# Side-chain replacements in an antibody Fv modelled against a Fictibacillus HPr domain

An isoleucine near the target's N-terminus lies on a β-strand, surrounded by aromatic and aliphatic side chains from both chains of the starting antibody. The target is an HPr domain-containing protein from Fictibacillus, possibly represented here by a single domain. All structures and binding outcomes are computed predictions, not measurements.

Target sequence: MKNISSRSYSANGKITAAKAMSILKTAHKYKNKVFISREGMTLPAQQLASLVSFFLTLKEGESFLVIAEGRDADAFLDHLHHQFQ

Starting Fv: VH: QVQLQESGPGLVKPSETLSLTCTVSGGSISSSNYSWGWIRQPPGKGLEWIGSISYSGTTNYNPSLKSRVTISVDTSKNQFSLKMNSMTAADTAVYYCARIFVFVSKSSKLPFLRFVIYWGQGTLVTVSS VL: QSALTQPPSVSGAPGQRVAISCTGSSAYSLKNGHVHWYQQLPRTAPKLLIYGSQIRASGVPDRFSGSQSGTSASLVITGLQPEDEADYFCQSYDPSLNALVFGTGTKVTVL

The prefixes H: and L: mark the antibody's heavy and light chains, and unprefixed residues, such as that isoleucine, I4, belong to the target. Numbering is sequential along each chain. Each mutant is built on and compared with the baseline, the best design so far.

## 1. H:F103I + L:Y51F

H:F103I + L:Y51F versus the baseline: predicted binding is far weaker. In the baseline, H:F103 (CDR-H3) rests against S8 and L65, while framework residue L:Y51 touches I4 and hydrogen-bonds to E69. Phenylalanine lacks the hydroxyl for that bond, but the mutant cannot be placed reliably, and either replacement could be responsible.

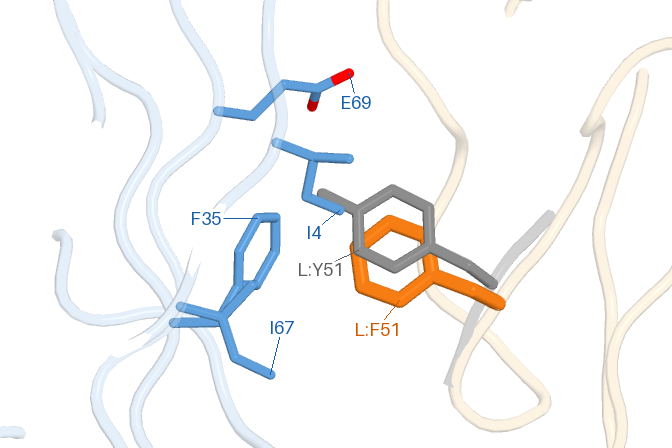
L:Y51F near I4, F35, I67 and E69, with the old side chain gray, the new one orange and target residues blue. Throughout, dashed lines are the polar contacts of just the one model drawn; only those that persist from model to model count as bonds in the text.

## 2. L:A57R + L:S58W

Introduced into the baseline, L:A57R + L:S58W produces a predicted gain in binding. In CDR-L2, L:A57 only grazes the target, whereas arginine reaches I4, hydrogen-bonds to the K2 backbone and forms a salt bridge with E69. L:W58 gives up serine's hydrogen bonds to K2 and the E69 side chain, keeps the backbone bond to E69, and lies against K2, K33 and E69. Charge pairing and added buried surface may both help. Both replacements are carried forward.

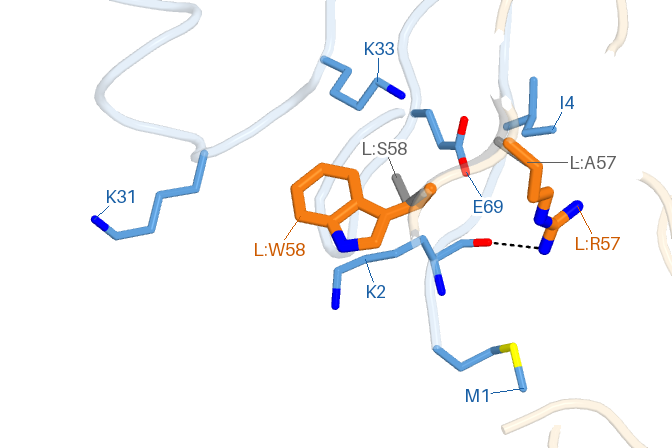
L:A57R and L:S58W near K2, I4, K33 and E69.

## 3. H:F103W + H:L110N

Within the binder, H:F103W + H:L110N greatly decreases predicted affinity. Both positions lie in CDR-H3, where H:L110 normally contacts S63 and F64. No dependable complex emerges; crowding by tryptophan and a polar amide in place of leucine are both possible causes.

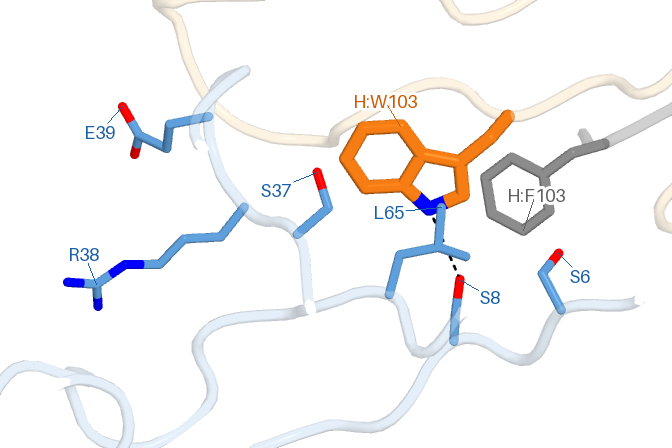
H:F103W near S6, S8 and L65.

## 4. L:Y51I + L:Q54L

Consequence of L:Y51I + L:Q54L: greatly weakened binding in the model. Aliphatic side chains can reproduce neither the L:Y51 hydrogen bond to E69 nor that from L:Q54 (CDR-L2) to the T42 backbone. The mutant's own contacts are unresolved.

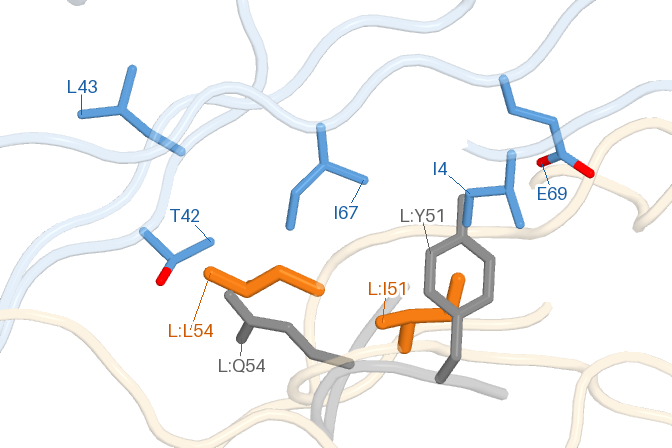
L:Y51I and L:Q54L near I4, T42 and E69.

## 5. H:L110T + L:Y51M

Relative to the baseline, H:L110T + L:Y51M sharply weakens the predicted association. Threonine offers S63 and F64 less nonpolar surface than leucine, and methionine lacks tyrosine's ring and hydroxyl. With the binding mode uncertain, these explanations remain inferences.

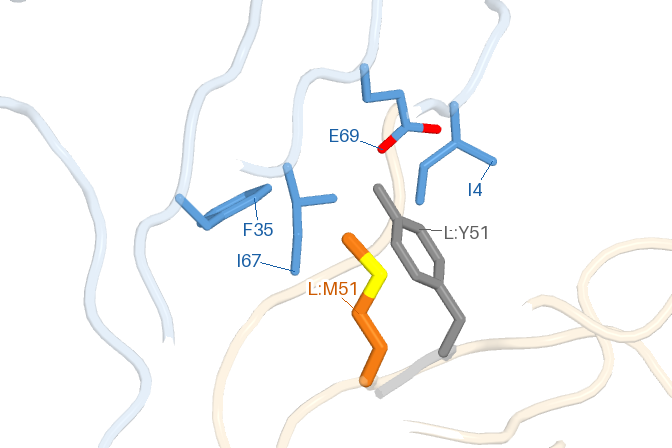
L:Y51M near I4, F35, I67 and E69.

## 6. H:Y34F + H:L110A

H:Y34F + H:L110A versus the baseline: much weaker predicted binding. Phenylalanine removes the hydroxyl through which H:Y34 (CDR-H1) bonds to the I4 backbone, and alanine probably falls short of S63 and F64. The model settles on no clear arrangement.

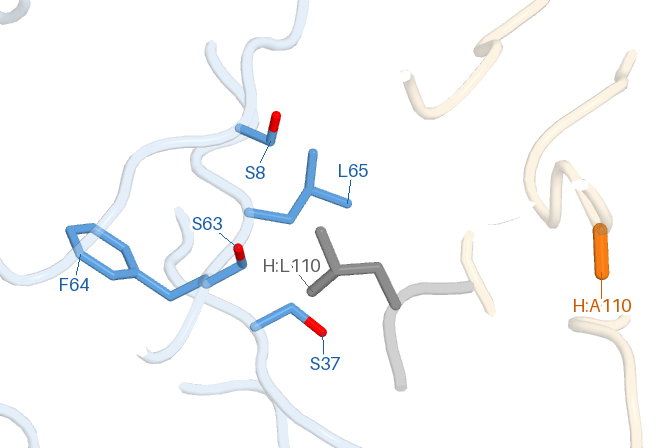
H:L110A, overlaid on the baseline pose, near S63, F64 and L65.

## 7. H:Y34L + H:F115Y

Introduced into the baseline, H:Y34L + H:F115Y produces a large predicted loss in binding. Both replacements border I4: leucine cannot make the H:Y34 hydrogen bond, and tyrosine adds a polar group where H:F115 (CDR-H3) meets the isoleucine. Either may disturb this patch, though no trustworthy structure shows how.

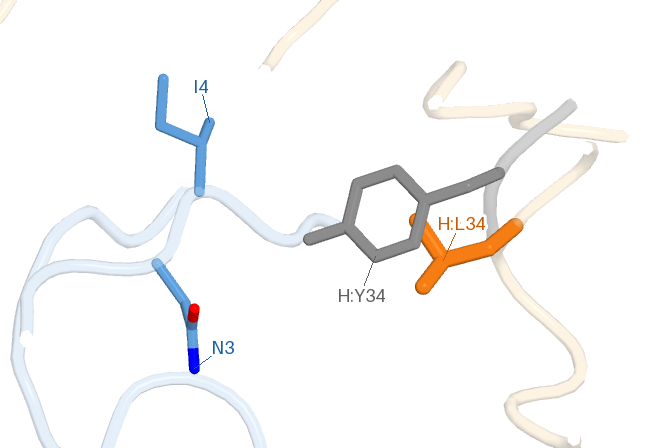
H:Y34L near N3 and I4.

## 8. H:N33D + H:F103I

Within the binder, H:N33D + H:F103I leaves predicted affinity about the same. H:N33 (CDR-H1) only brushes S5 and D74, and aspartate puts a like charge near the latter. H:I103 keeps the L65 contact but loses S8, while H:P111 leaves L65. The contacts do not explain why these changes cost so little. The baseline stands, and the tolerance of H:F103I here points toward L:Y51F as the problem in mutant 1.

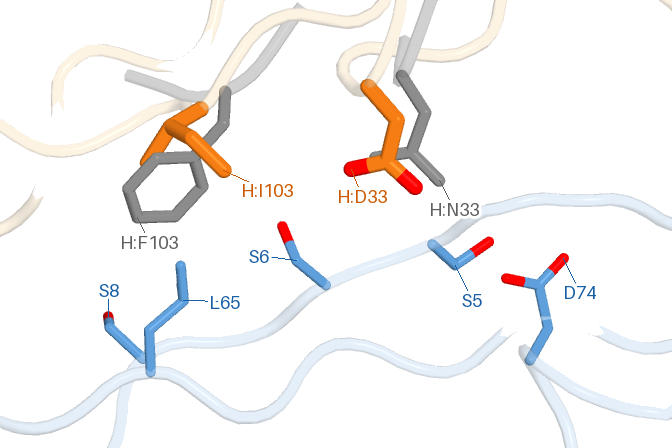
H:N33D and H:F103I near S5, S8, L65 and D74.

## 9. H:F101N + L:R57E

Consequence of H:F101N + L:R57E: much weaker computed binding. Asparagine replaces a nonpolar CDR-H3 contact with I4 and S5, and glutamate puts a negative charge where arginine pairs with E69. Poorer packing and repulsion are both plausible, but the mutant's position is undetermined.

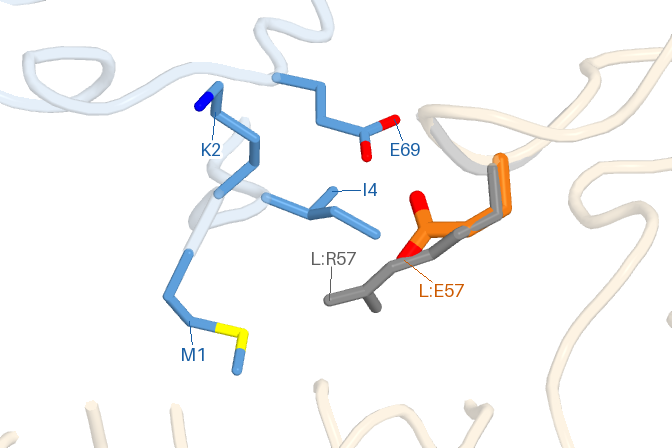
L:R57E, overlaid on the baseline pose, near K2, I4 and E69.

## 10. L:Y51S + L:R56S

Relative to the baseline, L:Y51S + L:R56S greatly weakens the modelled association, leaving no credible complex. Serine has a hydroxyl but is probably too short to span I4 and E69 as tyrosine does. L:R56 (CDR-L2) bonds to K33 through its backbone, which serine could in principle preserve.

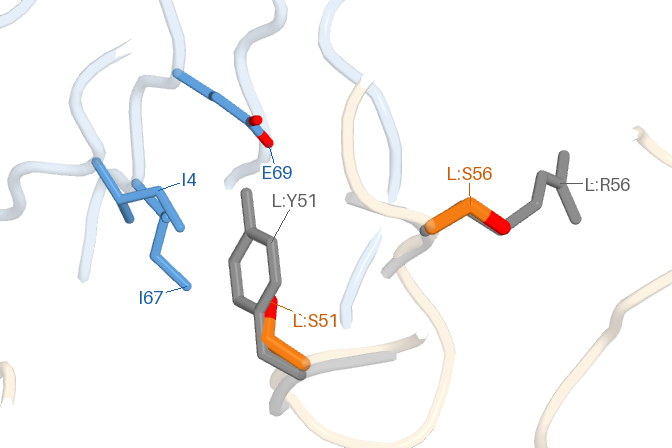
L:Y51S and L:R56S, overlaid on the baseline pose, near I4, I67 and E69.

## 11. H:Y118H + L:Y51R

H:Y118H + L:Y51R versus the baseline: far weaker in the prediction. H:Y118 (CDR-H3) lies against M1 and bonds to the K2 backbone, which the shorter histidine may not reach. Arginine might pair with E69 but brings charge beside nonpolar I4. The pose is too uncertain to test either idea.

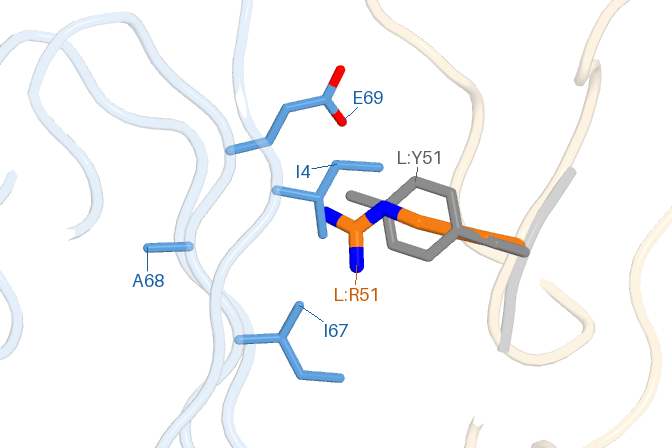
L:Y51R, overlaid on the baseline pose, near I4, I67 and E69.

## 12. H:L113F + L:Y51N

Introduced into the baseline, H:L113F + L:Y51N produces a steep loss in predicted binding. H:L113 (CDR-H3) has only slight contact with L65 and I67, and the mutant yields no reliable structure to show whether phenylalanine fits. Asparagine can hydrogen-bond but probably lacks the reach and surface of L:Y51.

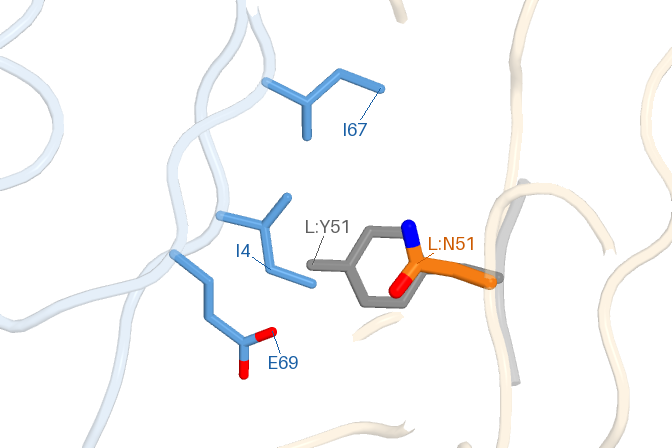
L:Y51N, overlaid on the baseline pose, near I4, I67 and E69.

## 13. H:L110I + H:Y118A

Within the binder, H:L110I + H:Y118A decreases predicted affinity. Isoleucine keeps S63 and F64 and adds L65, which H:P111 releases. Alanine forfeits the tyrosine's contacts with M1 and K2, making it the likelier cause, although neither replacement is tested alone.

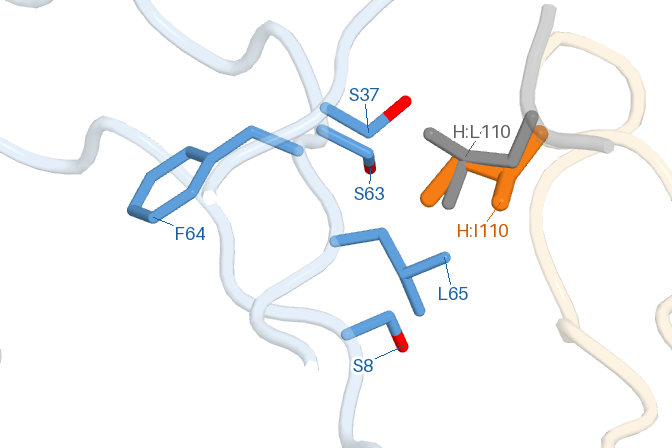
H:L110I near S63, F64 and L65.

## 14. H:F101V + H:F103S

Consequence of H:F101V + H:F103S: strengthened predicted binding. H:V101 still contacts I4 and S5, while H:S103 sits against S6 instead of S8 and L65. H:N33 gains a hydrogen bond to D74, and H:Y34 gains bonds to S5 and D74. Smaller side chains may let the heavy chain settle against this polar edge, apparently outweighing the loss of the H:K109 backbone bond to E39 and the L:R57 bonds to K2 and E69. This mutant becomes the baseline.

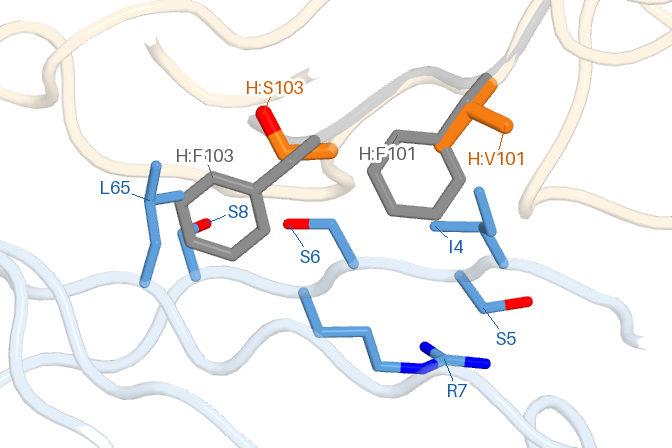
H:F101V and H:F103S near I4, S5, S6, S8 and L65, with the previous binder overlaid on the new pose.

## 15. H:V104P + L:H34Y

Relative to the baseline, H:V104P + L:H34Y strengthens the predicted association. In CDR-L1, L:H34 scarcely reaches the target, whereas the longer tyrosine hydrogen-bonds to S37 and covers L65. Proline, like valine before it, makes little contact but may stiffen CDR-H3. Hydrogen bonds also appear from H:N33 to S5, from H:S103 to the R7 backbone and from L:Q54 to the T42 backbone. Both replacements are kept, with their separate contributions unknown.

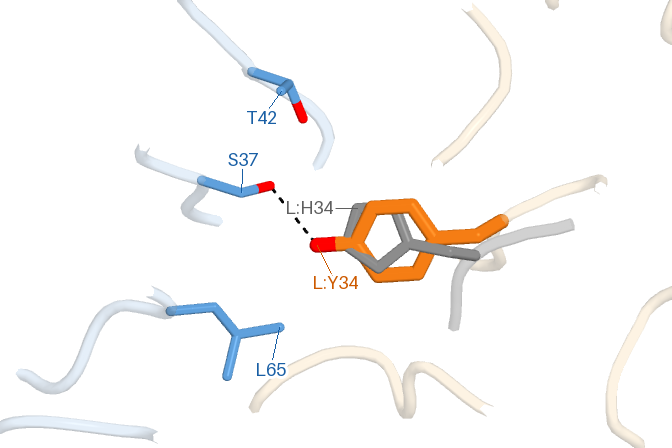
L:H34Y near S37, T42 and L65.

## 16. H:S103N + L:Y34G

H:S103N + L:Y34G versus the baseline: weaker predicted binding. Asparagine trades serine's hydrogen bonds to S6 and R7 for contact with L65, and glycine loses both S37 and L65. L:Y51 also leaves I67, and L:Q54 loses its T42 bond. H:P111 and H:L113 pick up L65, which seemingly does not compensate.

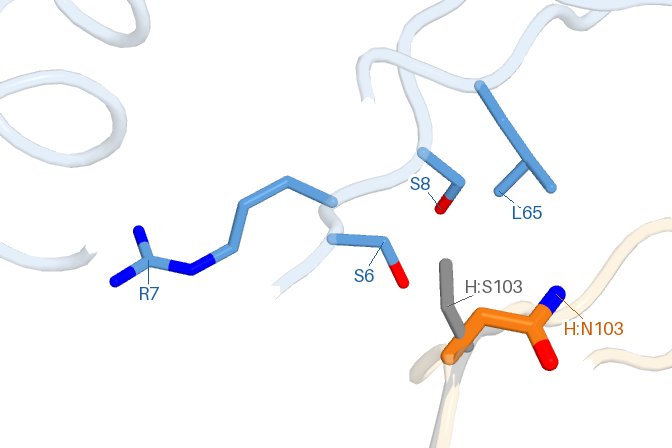
H:S103N near S6, R7, S8 and L65.

## 17. H:Y34L + L:Y51R

Introduced into the baseline, H:Y34L + L:Y51R produces a large loss in predicted binding, with no well-defined complex. In this baseline, H:Y34 hydrogen-bonds to N3, S5, D74 and the I4 backbone, and L:Y51 spans I4, I67 and E69. Neither substitute offers tyrosine's combination of flat surface and terminal hydroxyl.

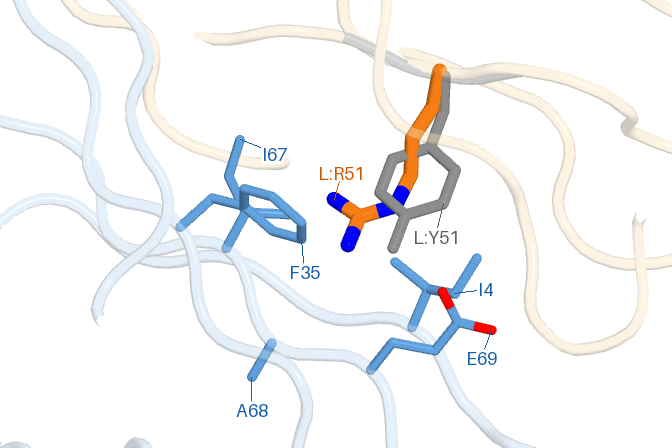
L:Y51R, overlaid on the baseline pose, near I4, I67 and E69.

## What the predictions favor

The best design is mutant 15, carrying H:F101V + H:F103S + H:V104P + L:H34Y + L:A57R + L:S58W. It is predicted to bind far better than the starting Fv, with a confidently modelled interface.

Final Fv: VH: QVQLQESGPGLVKPSETLSLTCTVSGGSISSSNYSWGWIRQPPGKGLEWIGSISYSGTTNYNPSLKSRVTISVDTSKNQFSLKMNSMTAADTAVYYCARIVVSPSKSSKLPFLRFVIYWGQGTLVTVSS VL: QSALTQPPSVSGAPGQRVAISCTGSSAYSLKNGYVHWYQQLPRTAPKLLIYGSQIRRWGVPDRFSGSQSGTSASLVITGLQPEDEADYFCQSYDPSLNALVFGTGTKVTVL

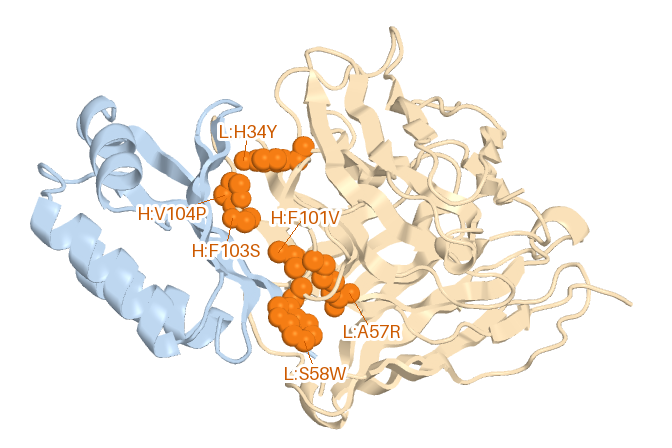
The final complex, with the target pale blue, the binder pale orange and side chains that differ from the start as orange spheres.

Because replacements come in pairs, preferences at single positions are inferences. The predictions favor nonpolar cover over I4, L65 and I67, supplied by H:L110, H:L113, H:F115, H:I117 and the rings of L:Y34 and L:Y51, with hydrogen bonds around the rim. Tyrosine serves both needs: H:Y34 engages N3, S5 and D74, L:Y51 reaches E69, L:Y34 reaches S37, and H:Y118 holds M1 and K2. Every mutant lacking H:Y34 or L:Y51 fares far worse, even when phenylalanine is the substitute.

Along S5 to R7, the model favors compact side chains, nonpolar at H:101 and hydroxyl-bearing at H:103. Near K2 and E69 it favors L:R57 together with the broad ring of L:W58, although the arginine's salt bridge does not persist. The predictions argue against replacing the interface tyrosines, putting small or polar residues at H:110, and placing an acidic residue at L:57, beside E69.